A binder for this site on a DUF4440 domain-containing protein from Micromonosporaceae faces a problem of mixed chemistry. Aromatic and aliphatic side chains lie among glutamines, charged groups and backbone amides, and any polar group that is covered gives up its hydrogen bonds to water. The starting design is a minibinder of 74 residues.

Target sequence: MNVDVYELHRAFVQAELRADAGALRKLLAEDFRSIGDQGYVLDKAQWIAKFADFAYTALDSSDVEVSAYDRAAVVRYVQRSRSVWQGQAMALTSRASQIWVAQPGGWRLAGLQFSSLPDQPA

Starting binder: ERPYSISDLSPEDRREFRRLLRQAVEAIRNGDDEKLEELIEEASGNKPIYELLEAFIVFLRSFMSPSNVELLDD

Structure prediction before any mutation:
């Protein structure tokens, strides 16, 4: 495996921070899906479209762990963010995973899944 | 037609929206779907508030666990 998966992860984070739809179109697989921690699913077009009304103001990854395979890689991490949706500011912390796949023309993000952190009180 | 934004609301409607939103976040954190339905129905008499509340609930559920969201007032 000659791909730098940390660079792929950072490129995706930067595309989200900049709300860069062109970069996201290139990074996301055509069959990309995100799954939220309550089971909502977004496709590629929906994921990109959310940035019309939403912006990250901070987006940090910690505890980053990469598992690399011949034509795939999994990135597991904790995501901490601050963001604004139509003027309403919020902070979020989630456990996250990314599934990257090798395709003609480059690596693409095929899946992004979020879960709650353990030990959070109700 | 573009979706409503919070900036489209009068000051009074913005206060009402934020009141309902705080309760909706609490209901999401508690897994209280019945309360969410009540809040949406309460909002139904004010179309901009109703549409914003529904949109925000969908947004929150796509990205968050019930215990990890913090609304910031600033």
């Amino acid at each position: 495996m000659n791909v730098d998966v940390y660079e792929l992860h950072r490129a995706f984070v930067q595309a989200e921070l900049r709300a860069d739809a062109g970069a996201l179109r290139k990074l996301l697989a055509e069959d990309f899906r995100s799954i939220g921690d309550q089971g909502y699913v977004l496709d590629k077009a929906q994921w990109i479209a959310k940035f019309a009304d939403f912006a990250y103001t901070a987006l940090d990854s910690s505890d980053v762990e990469v598992s690399a395979y011949d034509r795939a890689a999994v990135v597991r991490y904790v995501q901490r963010s601050r963001s604004v949706w139509q003027g309403q500011a919020m902070a979020l912390t989630s456990r996250a995973s990314q599934i990257w796949v090798a395709q003609p023309g480059g690596w693409r993000l095929a899946g992004l899944q979020f879960s709650s952190l353990p030990d959070q009180p109700a | 037609e573009r979706p409503y934004s919070i900036s489209d609301l009068s000051p009074e409607d913005r206060r009402e929206f934020r009141r309902l939103l705080r309760q909706a976040v609490e209901a999401i954190r508690n897994g209280d779907d019945e309360k969410l339905e009540e809040l949406i129905e309460e909002a139904s008499g004010n179309k901009p508030i109703y549409e914003l509340l529904e949109a925000f609930i969908v947004f929150l559920r796509s990205f968050m666990s019930p215990s990890n969201v913090e609304l910031l007032d600033d």

Every structure and effect on binding described here comes from computation, not experiment. Each mutant is compared with the parent, the best design up to that point, and replacements always refer to the binder.

The first mutant combines L52K and V58I in the third helix. Leu52 rests against target Trp85, while Val58 has no steady partner. By the model, this mutant is less likely to bind, and it is set aside. Lys52 only grazes target Trp85 and Gln86, and Ile58 still touches nothing. A charged, flexible side chain may cover the indole ring less well than leucine does.

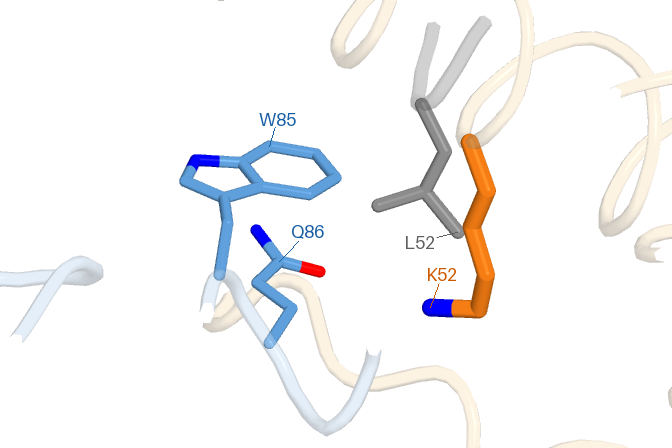
L52K beside target Trp85 and Gln86, with the old side chain gray, the new one orange and target residues blue. Dashes in these pictures mark polar contacts in a single prediction; the description keeps to bonds found in a majority of the models.

Y4E and S67E alter separate loops. The backbone of Tyr4 hydrogen-bonds to target Gln86, and Ser67 makes no consistent contact. The model rates binding as less likely, so the parent stays. Glu4 hardly reaches Gln86, and Glu67 lies close to target Asp37. The lost hydrogen bond and repulsion between carboxylates could both contribute.

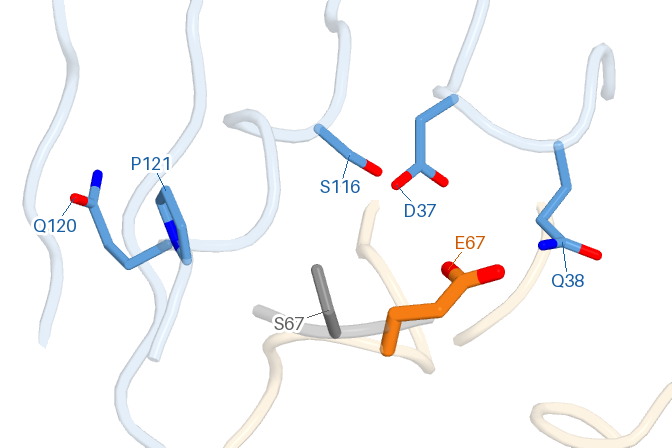
S67E near target Asp37, Gln38 and Ser116.

R61Q and F63Y come next. Arg61 hydrogen-bonds to target Gln38 and lies against Tyr40, while Phe63 contacts target Trp47 and Lys50. The mutant is about as likely to bind, by the model, and is not adopted. Gln61 keeps only the Tyr40 contact, and Tyr63 settles against target Leu42, Gln46 and Lys50. Either these positions tolerate related side chains or the effects cancel.

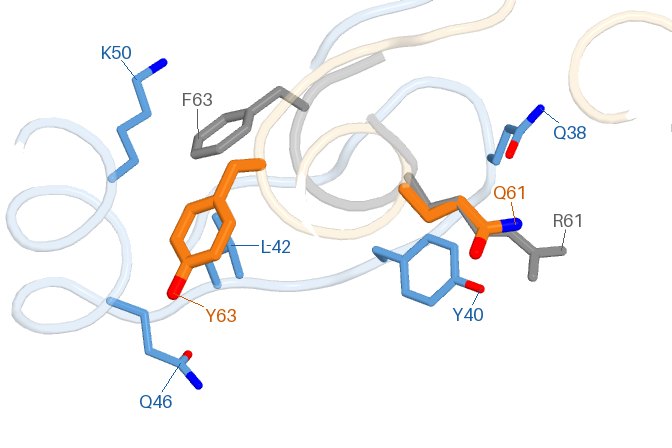
R61Q and F63Y with target Gln38, Tyr40, Leu42, Gln46 and Lys50, the old binder laid onto the new pose.

In the mutant carrying I6M and L71V, the outgoing Ile6 touches target Gln86 and bonds to it through its backbone, and Leu71 leans on target Gln88. The model finds this design more likely to bind, and it becomes the parent. Met6 pairs backbone to backbone with Gln86 and extends over target Gly87 and Gln88, while Val71 makes only glancing contact. Binder Arg18 gains a hydrogen bond to Gln88, and binder Ile28 and Phe56 reach target Gln38 and Gln86, respectively, although binder Leu21 and Leu52 lose their packing. The benefit may lie in this general reseating, and neither replacement can be credited alone.

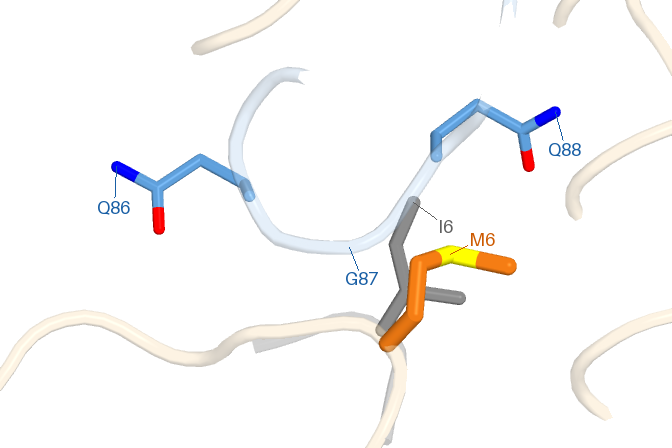
I6M along target Gln86, Gly87 and Gln88, the old binder laid onto the new pose.

S67Q is then paired with V71M. In this parent, Ser67 hydrogen-bonds to target Asp37 through both backbone and hydroxyl, and Val71 brushes target Gln88 and Ala89. Binding becomes much less likely in the model, and the pair is dropped. Gln67 loses the bonds to Asp37. Met71 packs against target Gln88 and Met90, but binder Met64 leaves Met90 and the new Ile28 and Phe56 contacts disappear. The longer side chains may push the binder out of its seat.

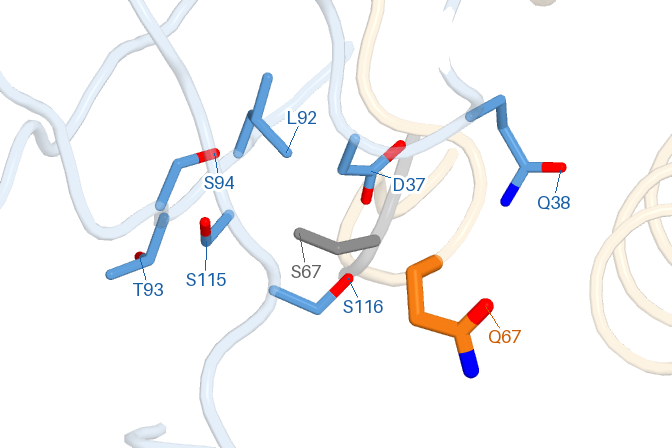
S67Q among target Asp37, Gln38 and Ser116.

I28V shortens a side chain that touches target Gln38, and V69E changes a strand residue resting on target Met90. The result is far less likely to bind, by the model, and is discarded. Val28 falls short of the target, while Glu69 lies against target Met90 and Leu92. Holding a carboxylate on that nonpolar surface probably carries a desolvation cost.

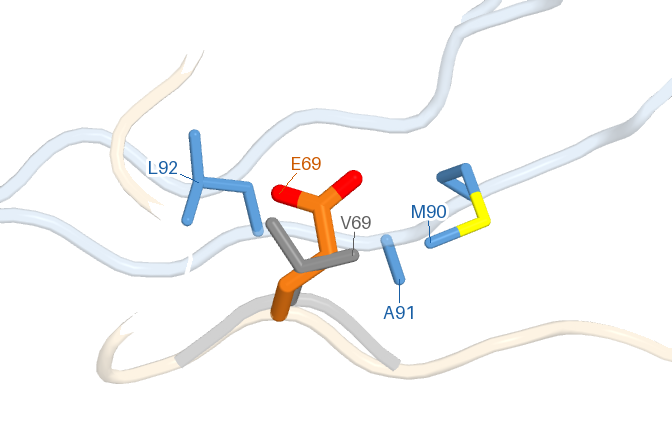
V69E against target Met90, Ala91 and Leu92.

The next mutant has F56L and S65W. Phe56 spans target Trp85, Gln86, Gln88 and Met90, while Ser65 bonds to the backbone of target Asp37 and touches Phe114. The model makes this mutant less likely to bind than the parent, which is retained. Leu56 no longer reaches Gln86, and Trp65 trades the serine's contacts for packing on target Leu92. The added bulk apparently does not repay what is lost.

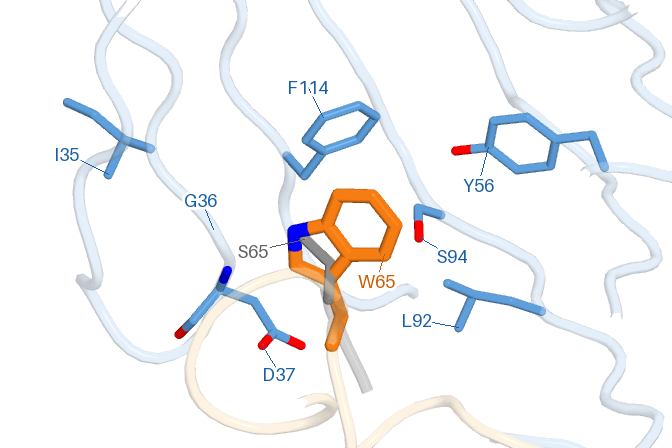
S65W with target Asp37, Leu92 and Phe114.

A55G removes a methyl group that meets target Trp85. It comes with L72E, at a residue whose backbone bonds to target Gln88 and Ala89 and which packs along Ala89, Met90 and Ala91. The modelled likelihood of binding falls, and neither is kept. Glu72 preserves those contacts and adds a salt bridge to target Arg82, but Gly55 scarcely touches Trp85. Glycine also tends to destabilize helices, which may add to the cost.

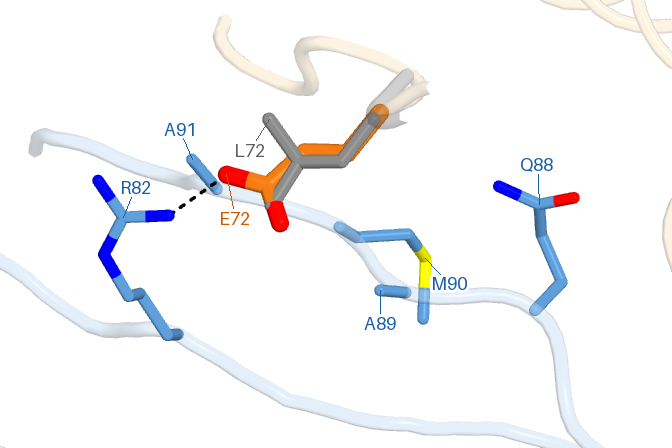
L72E with target Arg82 and Gln88 through Ala91.

I28S and F59L both reduce side-chain size. Ile28 contacts target Gln38, and Phe59 lies against target Phe54 and Trp85. This mutant is less likely to bind, according to the model, and the parent stands. Ser28 only skims Gln38, and Leu59 keeps Trp85 but loses Phe54, which binder Phe63 picks up. Leucine may be too small to span the aromatic rings.

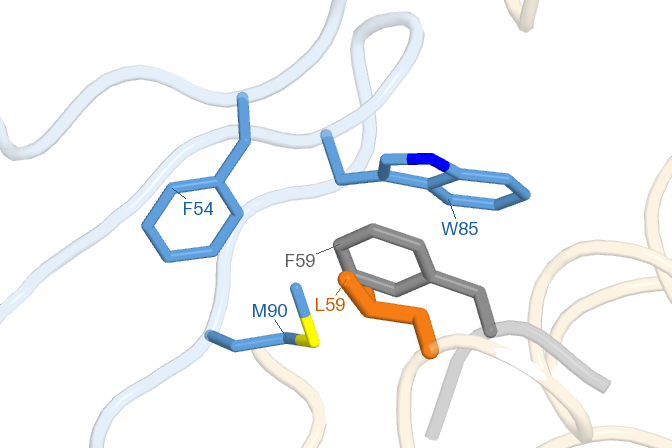
F59L with target Phe54, Trp85 and Met90.

S67G, made alone, removes the hydroxyl that bonds to target Asp37. The model finds binding about as likely as before, and serine is retained. Gly67 still makes the backbone hydrogen bond to Asp37. The hydroxyl therefore seems dispensable, and the backbone's position may matter more.

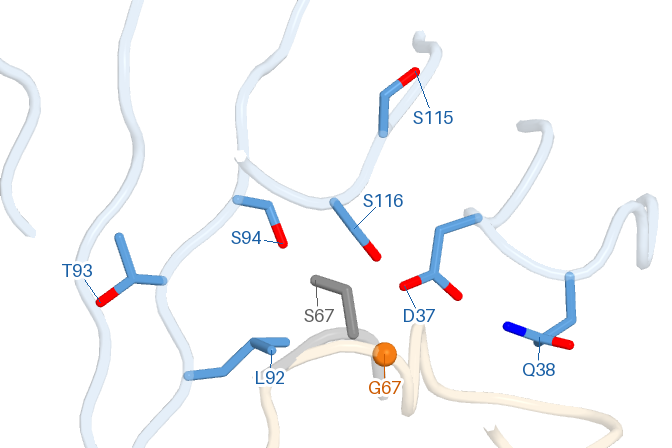
S67G near target Asp37, Gln38 and Ser116.

F59M and S67R revisit the phenylalanine on target Phe54 and Trp85 and the serine on target Asp37. By the model, the combination is much less likely to bind, and it goes no further. Met59 contacts target Trp85 and Met90 but misses Phe54. Arg67 forms a salt bridge with target Asp119 and gives up Asp37. As with Gln67, a long side chain seems hard to reconcile with the backbone bond, though the lost ring may matter as much.

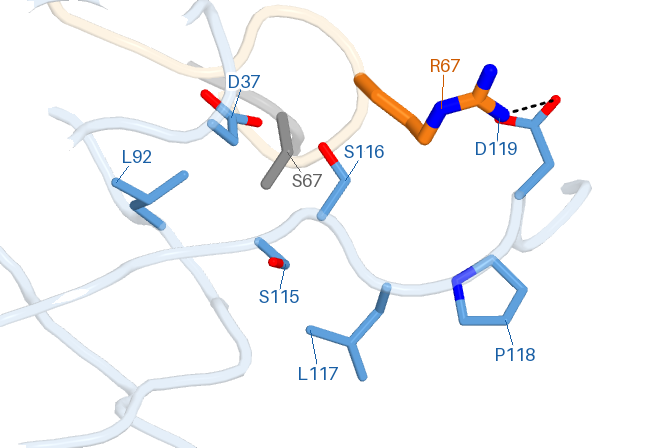
S67R with target Asp37, Ser116 and Asp119.

L21Q changes a residue that just grazes target Gln88, and A55G again removes the methyl group on target Trp85. The model judges binding far less likely, leaving the parent in place. Gln21 packs against Gln88, but Gly55 has little contact with Trp85, and binder Phe56 loses target Gln86 and Gln88. A polar residue at 21 and a glycine at 55 could together loosen the helical bundle.

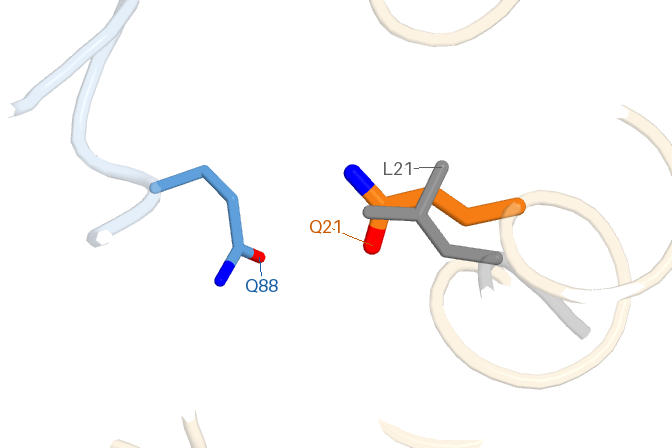
L21Q beside target Gln88.

G31H introduces a side chain at a loop position with no steady target contact. This mutant is more likely to bind, by the model, and takes over as the parent. His31 hydrogen-bonds to target Gln38. The gain belongs to this single replacement, plausibly because the imidazole reaches an amide that glycine cannot.

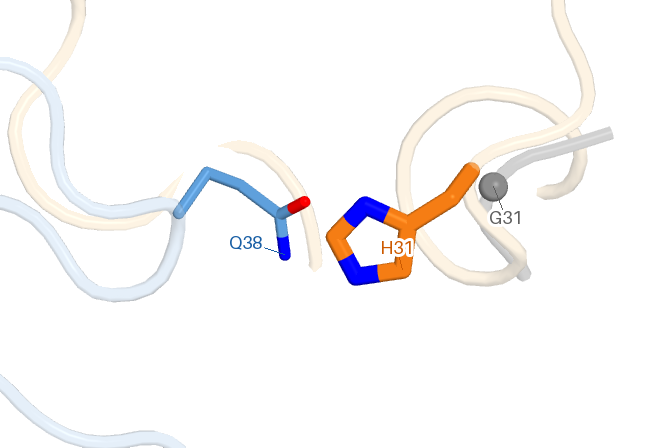
G31H beside target Gln38.

E1S and R2L alter the amino terminus, where neither Glu1 nor Arg2 holds a regular contact. The model again rates binding as more likely, and both pass into the parent. Ser1 stays free, while Leu2 packs against target Trp85 and Gln86. Extra nonpolar cover for the indole is a reasonable explanation, although the replacements are not tested separately.

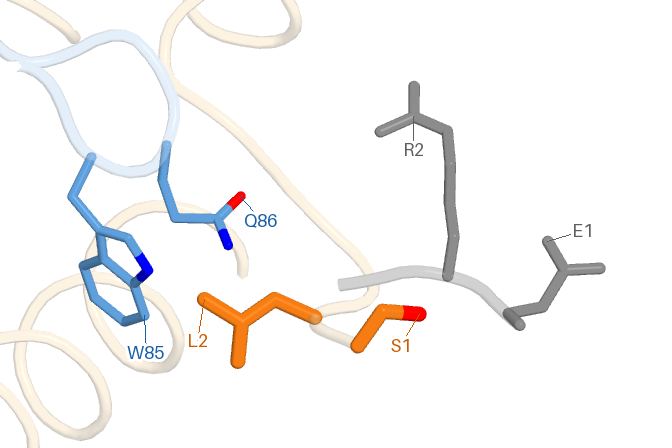
E1S and R2L with target Trp85 and Gln86, the old binder laid onto the new pose.

At the other end, L72E is combined with D74N. Leu72 runs along target Gln88 through Ala91, and Asp74 has no steady partner. The mutant is much less likely to bind in the model and is not carried forward. Glu72 again pairs with target Arg82, and Asn74 bonds to the backbone of target Gly87 and Ala89. Farther away, binder Ser65 loses its bond to target Asp37 and its contact with Phe114, and binder Phe63 loses a backbone bond to target Lys50. The local gains may come at the expense of the wider fit.

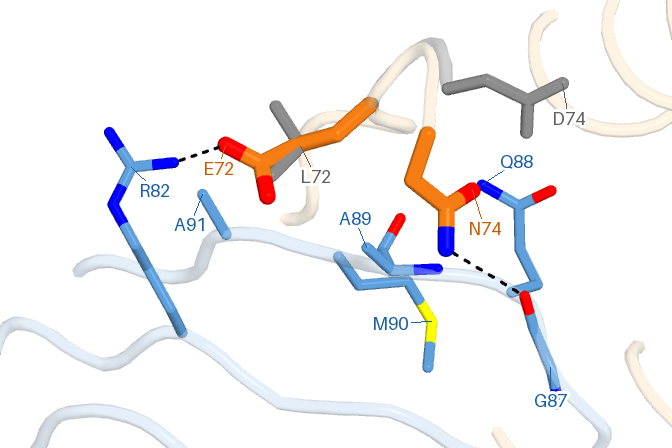
L72E and D74N with target Arg82 and Gly87 through Ala91.

S65P replaces the serine that bonds to the backbone of target Asp37 and touches Phe114. Binding is less likely, by the model, so serine remains. Pro65 packs against target Asp37, Leu92 and Phe114 but cannot donate a hydrogen bond, and binder Ser67 loses its backbone bond to Asp37 and its bond to target Gln38. Tryptophan here also gave up the hydrogen bond, suggesting that the hydroxyl helps position the loop.

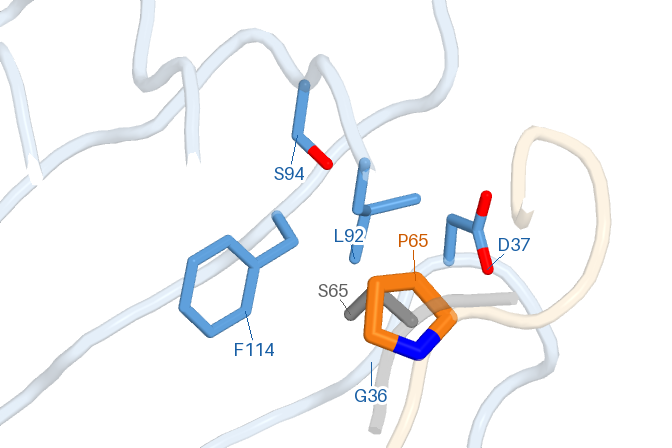
S65P with target Asp37, Leu92 and Phe114.

N68S accompanies L72E in another mutant. Asn68 bonds to the backbone of target Leu117, and Leu72 lines target Ala89 through Ala91. The model finds the pair far less likely to bind, and the parent is kept. Ser68 switches to the backbone of target Thr93, and Glu72 forms its bridge to target Arg82. The contacts do not readily explain so large a drop. An exposed ion pair may be worth less than leucine's nonpolar surface, but L72E is never tested alone.

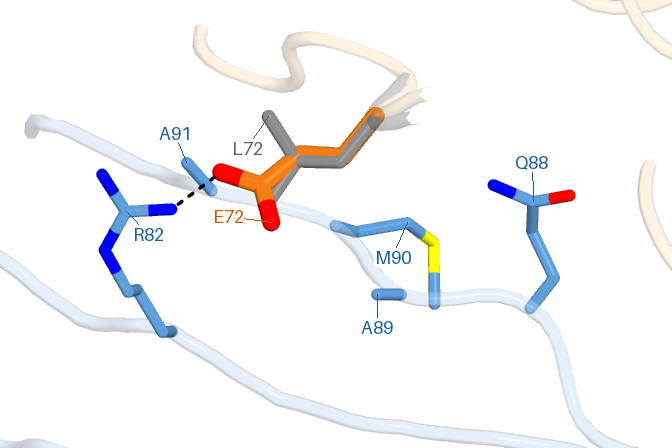
L72E facing target Arg82, Ala89, Met90 and Ala91.

M6L and F56Y are conservative replacements. Met6 pairs with the backbone of target Gln86 and covers Gly87 and Gln88, while Phe56 touches target Trp85, Gln86 and Gln88. By the model, this mutant is much less likely to bind, and it is set aside. Leu6 keeps the methionine's contacts, and Tyr56 adds hydrogen bonds to the backbone of Trp85 and Gln86, but binder Leu2 comes off Trp85. That displacement may contribute, though the contacts leave the size of the loss unexplained.

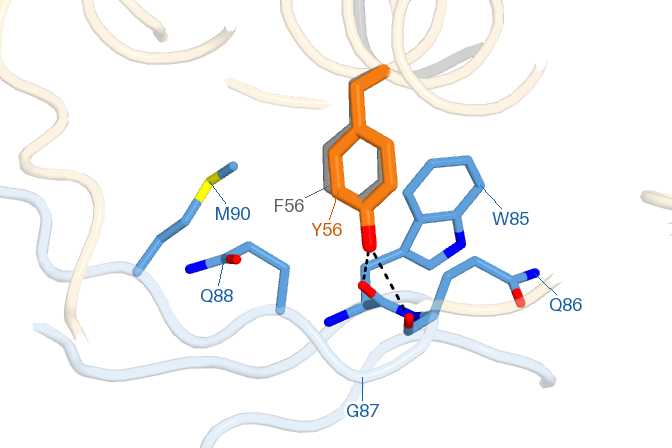
F56Y with target Trp85, Gln86, Gln88 and Met90.

The best design carries E1S, R2L, I6M, G31H and L71V. By the model, it is far more likely to bind than the starting design, and its interface is predicted with confidence, although the His31 hydrogen bond is not among its steady contacts.

Final binder: SLPYSMSDLSPEDRREFRRLLRQAVEAIRNHDDEKLEELIEEASGNKPIYELLEAFIVFLRSFMSPSNVEVLDD

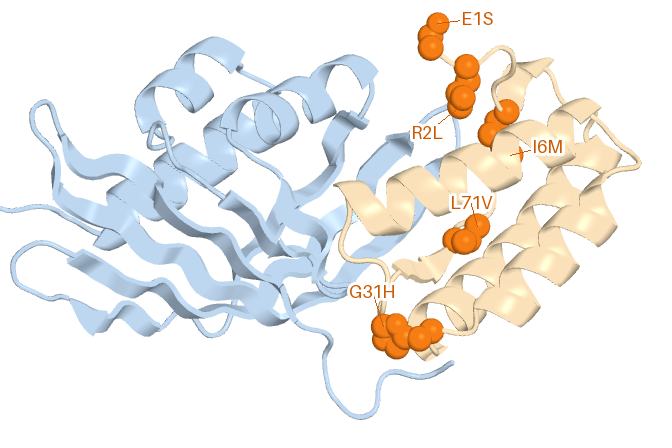
The final complex, with the target pale blue, the binder pale orange and the side chains that differ from the start as orange spheres.

The predictions favor nonpolar cover for target Trp85, supplied by binder Leu2, Ala55, Phe56 and Phe59, with the ring at 59 also reaching target Phe54. Binder Met64, Val69 and Leu72 extend this cover over target Met90. Backbone pairing holds binder Met6 to target Gln86, and binder Glu70 and Leu72 to target Ala91 and Ala89. Near target Asp37, the favored pattern is serine at binder position 65 and serine or glycine at 67. Around target Gln38, it is isoleucine at binder position 28 and histidine at 31.

The predictions disfavor proline at binder position 65. Judging from paired replacements, and so less certainly, they also disfavor bulk at 65 or 67, charge at 52, 69 or 72, glycine at 55, and departures from phenylalanine at 56 or 59. A new salt bridge or hydrogen bond does not by itself improve predicted binding, particularly when existing packing or backbone bonds are lost to make it.